# Design review: a minibinder against ribosomal protein bS6

The target was small ribosomal subunit protein bS6 from Cyanobacteriota.

Target sequence: MSNNYEMMYILRPDLSEEQVQEVSSKYKTMLQDSGASDLQVQVRGKRHLAYPIQNFNDGIYIQVNYKADGSQIKAVERDMRLGEMVIRYLTMKLDAEPIALEADAPPSEPAAPGA

Starting binder sequence: SRRAAIQRRIDGAEYGLEIVAELKNPNITASQRKSAEFRFKFHIEDWKEDIKDRMKSYVKAKDYDGLEKYQKQLIEEDEKELQ

All structures and outcomes here were predicted by a model rather than measured, and real binding may differ.

## Arg39Lys

Arg39, on binder helix 2, lay against target Met8, near the like charge of target Arg44. With lysine there, the mutant scored below the starting design, which remained the parent. Lys39 kept the unfavorable charge pairing but lost the Met8 contact, which probably explains the cost.

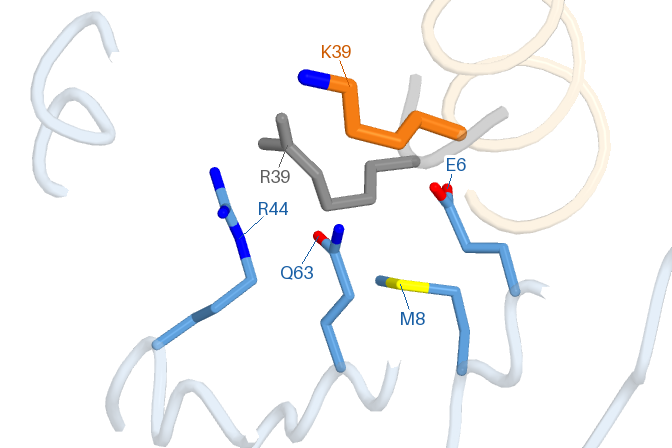
Arg39Lys near target Glu6, Met8, Arg44 and Gln63, with the old side chain gray, the new one orange and target residues blue. Here and below, any dashes link polar atoms that lie close in one sampled model; a bond that most other predictions lack is treated as absent in the text.

## Lys34Arg/Phe42Tyr

This mutant changed two helix 2 residues: Lys34, which touched target Met92, and Phe42, which sat on a largely hydrophobic strand surface formed by target Met8, Tyr9, Ile10, Tyr61, Arg88, Tyr89 and Leu90. Predicted affinity was far lower than the parent's. The binder could not be placed reliably, and this pair alone could not show which mutation was responsible.

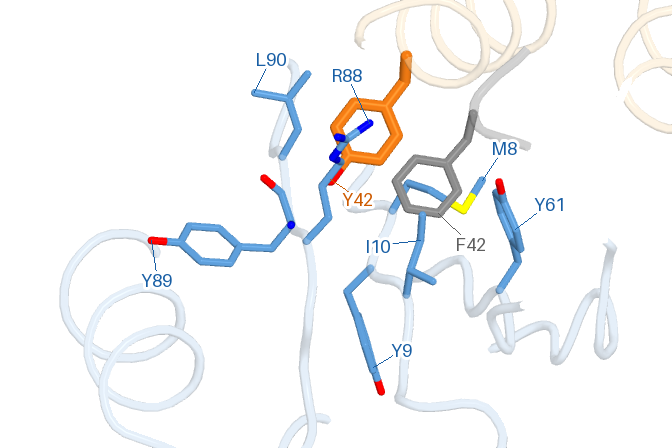
The Phe42Tyr site of the double mutant, with target residues including Met8, Ile10, Tyr61 and Leu90.

## Phe42Tyr

Phe42Tyr was next made alone, adding a hydroxyl to the ring that covered target Met8, Ile10 and Leu90. It scored far below the parent. The binding mode was again uncertain, so tyrosine was enough to do the damage without Lys34Arg. The site may lack room or a hydrogen-bond partner for a buried hydroxyl.

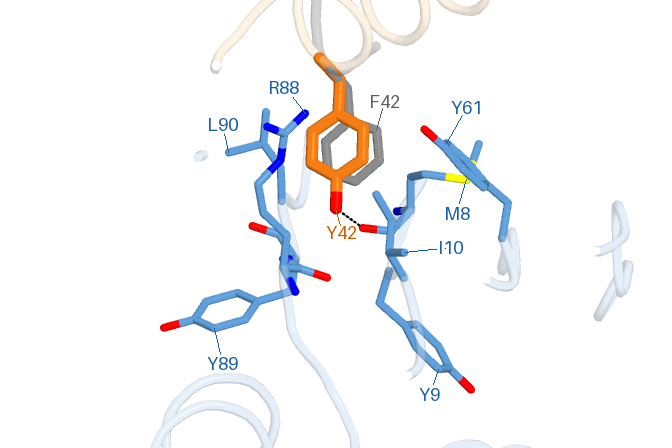
Phe42Tyr among target Met8, Tyr9, Ile10, Tyr61, Arg88, Tyr89 and Leu90.

## Trp47Phe

Trp47, in a binder loop, rested on target loop residues Ala50 and Tyr51. Replacing it with phenylalanine was expected to reduce affinity sharply. Phe47 touched the same residues, and binder Glu45 gained contact with target Arg88, so the contacts do not explain the loss. The larger indole may simply cover this loop better.

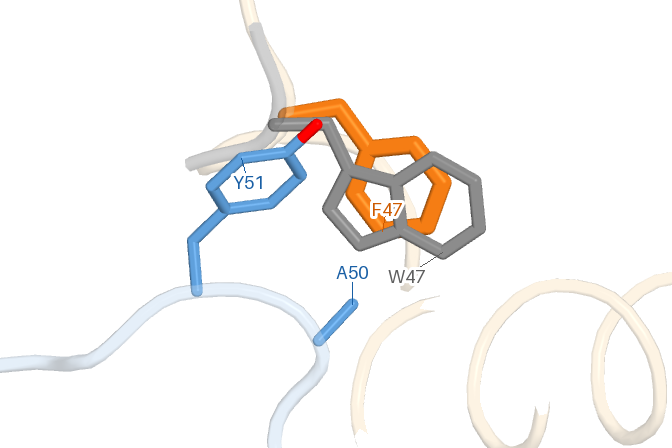
Trp47Phe beside target Ala50 and Tyr51.

## Tyr15Asp

On binder helix 1, aspartate replaced Tyr15, which leaned against target Arg47. The mutant was inferior to the parent by the score. Asp15 formed a salt bridge with Arg47, but an ion pair competing with water was apparently worth less than the packing of an aromatic ring.

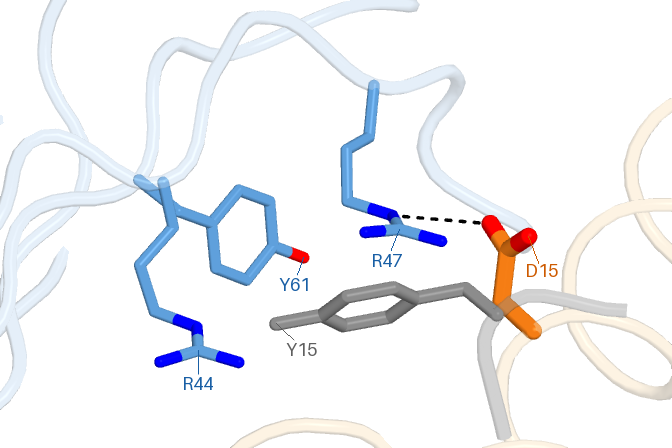
Tyr15Asp with target Arg44, Arg47 and Tyr61.

## Asp11Asn/Glu18Ala

Two acids on binder helix 1 were neutralized: Asp11, which touched and hydrogen-bonded to target His48, and Glu18, which had no consistent target partner. The pair was expected to hurt binding greatly. No dependable model of the complex emerged. Asparagine may be a poorer partner for the histidine, although losing Glu18 could also have mattered.

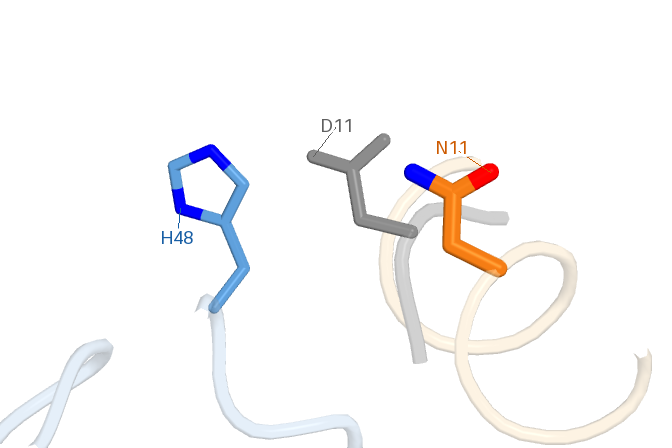
Asp11Asn next to target His48.

## Ser35Met

Ser35 on binder helix 2, a hydrogen-bond partner of target Glu6, became methionine. This mutant scored far below the parent, and its position on the target was unresolved. Methionine cannot donate that hydrogen bond, and its length may have crowded the helix against the target's strands.

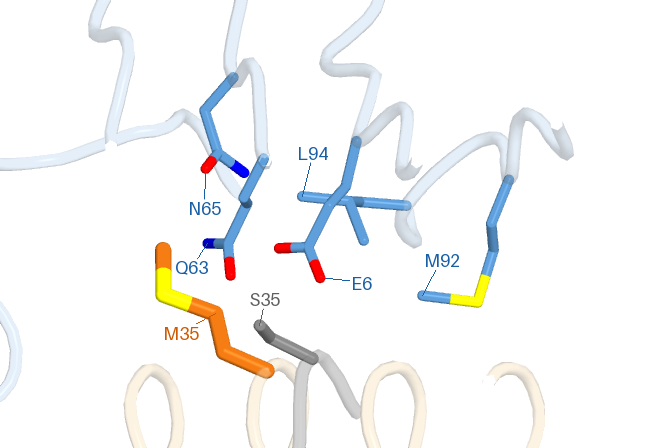
Ser35Met with target Glu6, Gln63, Asn65, Met92 and Leu94.

## Phe42Met

Phe42Met put a flexible hydrophobic chain in place of the binder's ring on the strand surface around target Met8 and Leu90. Predicted affinity was lower than the parent's. Met42 still reached target Met8, Ile10, Arg88 and Leu90, but no longer Tyr9, Tyr61 or Tyr89, suggesting that it filled the site only partly. Elsewhere, binder Arg8 and Asp46 lost contact with target His48 and Ile53, respectively, while binder Glu45 met target Arg88.

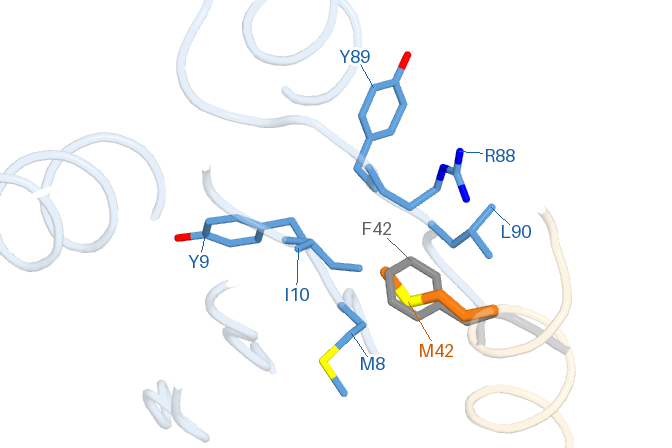
Phe42Met near target Met8, Ile10, Arg88 and Leu90, with the parent superimposed on the mutant's pose.

## Ser31Arg

Ser31, on binder helix 2, only grazed target Leu94. Arginine there was expected to enhance affinity, and the mutant became the parent. Arg31 packed against Leu94, probably because its long aliphatic stem spanned a gap that serine could not.

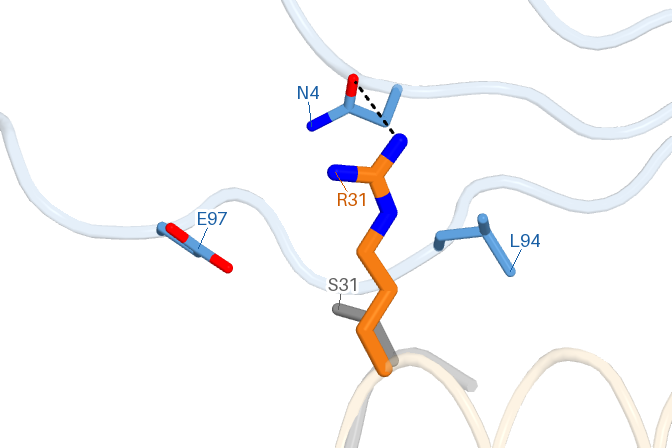
Ser31Arg with target Asn4, Leu94 and Glu97.

## Ser35His/Phe38Ala

This mutant altered binder Ser35, hydrogen-bonded to target Glu6, and its helix 2 neighbor Phe38, which lay across target Glu6, Met8, Leu90, Thr91 and Met92. By the score, it was far inferior to the parent. The model found no convincing arrangement of the chains. Alanine removed a broad aromatic surface and histidine may have been too bulky at position 35, but their effects could not be separated.

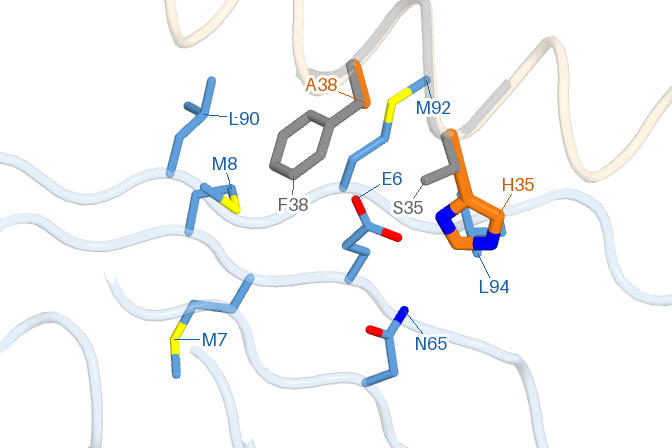
Ser35His/Phe38Ala superimposed on the parent's pose, near target Glu6, Met8, Leu90 and Met92.

## Phe42Leu

Branched, aliphatic leucine replaced binder Phe42, whose contacts had included target Ile10, Tyr61 and Leu90. Predicted affinity was much lower than the parent's. Leu42 retained only target Met8 and Arg88. Helix 1 contacts also shifted: binder Arg8 left target His48 and Leu49, binder Asp11 and Tyr15 met target His48 and Tyr61, respectively, and binder Glu18 formed a salt bridge with target Arg47. Together with tyrosine and methionine, leucine suggested that this site favors a flat, wholly nonpolar ring.

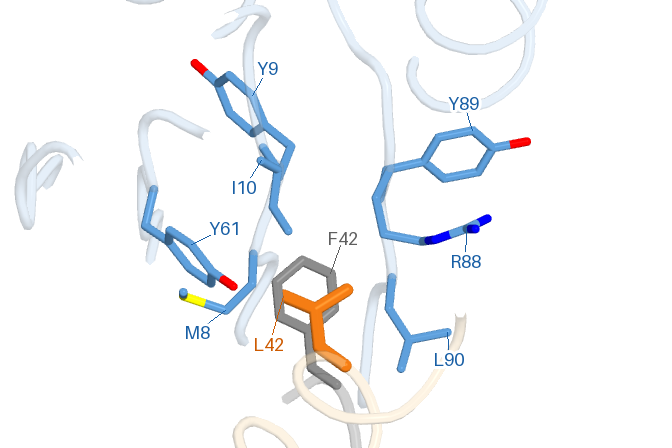
Phe42Leu with target residues including Met8, Ile10, Tyr61, Arg88 and Leu90.

## Gly12Ser/Lys34Gln

Serine replaced Gly12 on binder helix 1, which just brushed target Ala50, and glutamine replaced Lys34 on helix 2, which in this parent only skimmed target Met92, Leu94 and Asp95. The mutant scored above the parent, and both mutations were carried forward.

Ser12 settled against Ala50, while Gln34 packed against Met92, Leu94 and Asp95 and hydrogen-bonded to the Asp95 backbone. Binder Arg9 also reached Ala50, and binder Asp11 regained its packing and hydrogen bond with target His48, although binder Arg8 lost target Leu49. A closer fit at either mutated site, or both, could explain the gain.

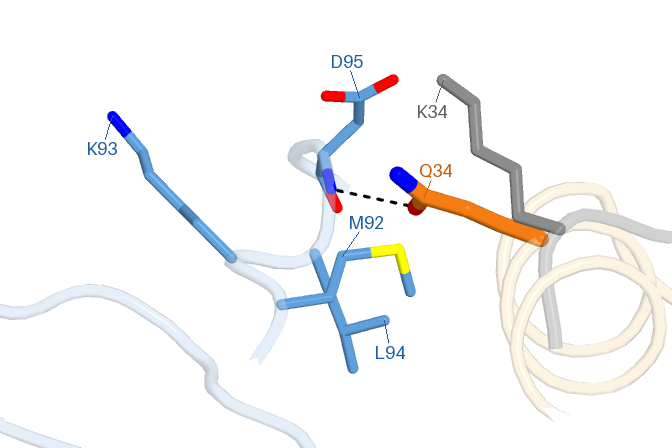
Lys34Gln alongside target Met92, Lys93, Leu94 and Asp95.

## Arg8Asp/Arg31Asn

Two binder arginines were replaced together. Arg8 on helix 1 touched target His48 and Asn57, while Arg31 contacted target Asn4, Leu94 and Glu97 and hydrogen-bonded to the Asp95 backbone. The pair was expected to reduce affinity and was not kept.

Asp8 touched and hydrogen-bonded to His48, but it sat near the like charge of target Asp58, and binder Asp11 lost its own bond to His48. Asn31 scarcely reached target Asp95 and Ala96. Both charge repulsion and shorter reach may have contributed.

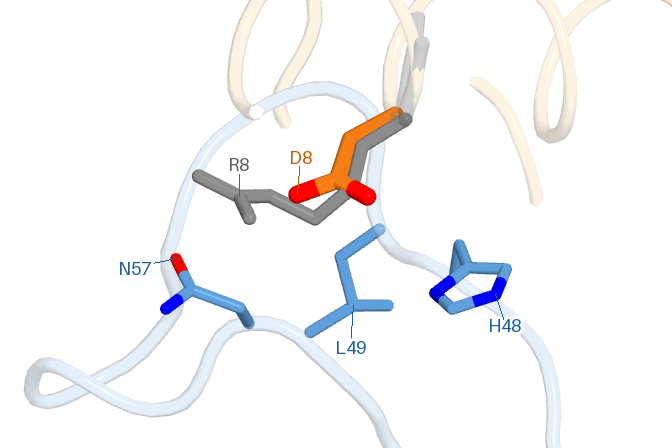
Arg8Asp with target His48, Leu49 and Asn57.

## Glu22Val

Glu22, on binder helix 1, had no lasting contact with the target and was changed to valine. The mutant scored below the parent. Val22 made only glancing contact with target Glu109, which explains little. Valine's low helix propensity is one possible cause.

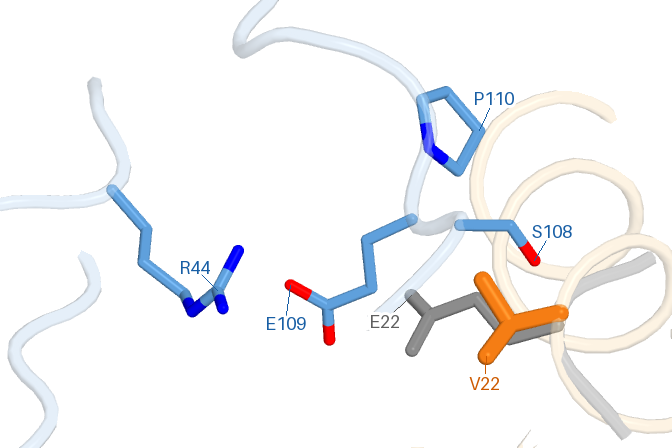
Glu22Val with target Arg44, Ser108, Glu109 and Pro110.

## Gln71Leu

Leucine replaced Gln71 on binder helix 4, a residue without a regular target partner. Predicted affinity was higher, and this mutant became the parent. Leu71 also stayed clear of the target, so the contacts offer no explanation. It may have stabilized the binder's own fold.

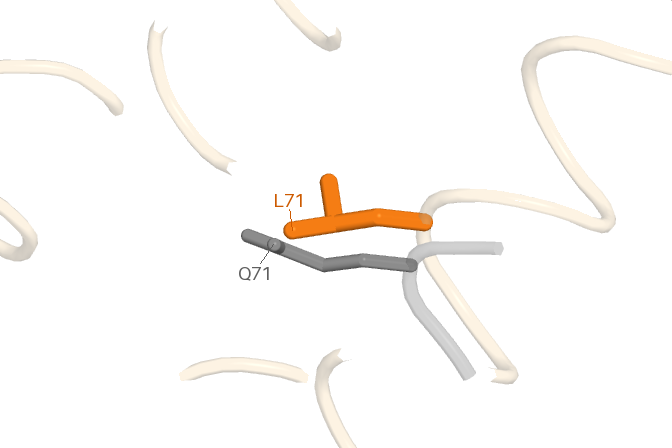
Gln71Leu, with no target residue near enough to be drawn.

## Asp11Leu

Asp11Leu placed a nonpolar side chain where the binder's carboxylate had touched and hydrogen-bonded to target His48. It was expected to hurt binding severely, and the parent was retained. Leu11 still touched His48 but could not form the hydrogen bond. This pointed to a need for the carboxylate, consistent with the Asp11Asn/Glu18Ala result.

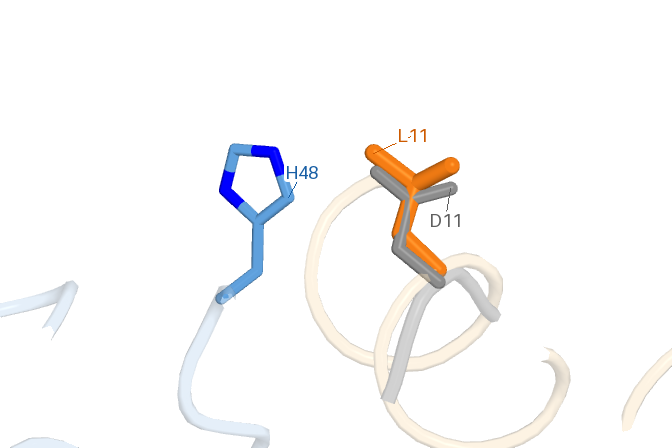
Asp11Leu beside target His48.

## Gly12Ser/Ser31Arg/Lys34Gln/Gln71Leu

The best design combined these four mutations. It scored far above the starting binder, and its interface was predicted with confidence.

Final binder sequence: SRRAAIQRRIDSAEYGLEIVAELKNPNITARQRQSAEFRFKFHIEDWKEDIKDRMKSYVKAKDYDGLEKYLKQLIEEDEKELQ

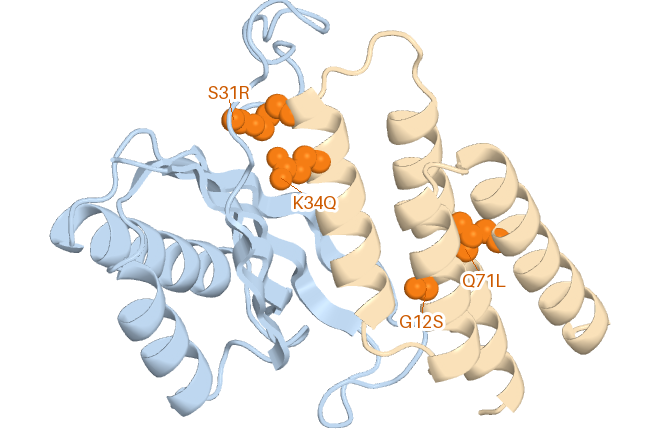
The final complex, with the target pale blue, the binder pale orange and side chains that differ from the start as orange spheres.

## What the predictions favored

On the target's strands, the predictions favored phenylalanine at binder position 42, over target Met8, Ile10, Tyr61 and Leu90. Binder Phe38 extended that packing toward target Met92, though it was never mutated alone. Position 35 appeared to need a small hydrogen-bond donor for target Glu6.

Along target Arg47 to Tyr51, the preferred binder residues were Tyr15 against Arg47, Asp11 bonded to His48, and the large Trp47 over Ala50 and Tyr51. Near target Leu94 to Glu97, the long binder Arg31 supplied packing, a backbone hydrogen bond and, in the final model, a salt bridge to Glu97. Binder Ser12 and Gln34 were favored as a pair, and Leu71 seemed to help indirectly.

The predictions argued against tyrosine or aliphatic chains at binder position 42, a smaller ring at 47, bulk at 35, a nonpolar residue at 11, and trading the ring at 15 for a salt bridge. Even conservative exchanges, such as Arg39Lys, were expected to reduce affinity.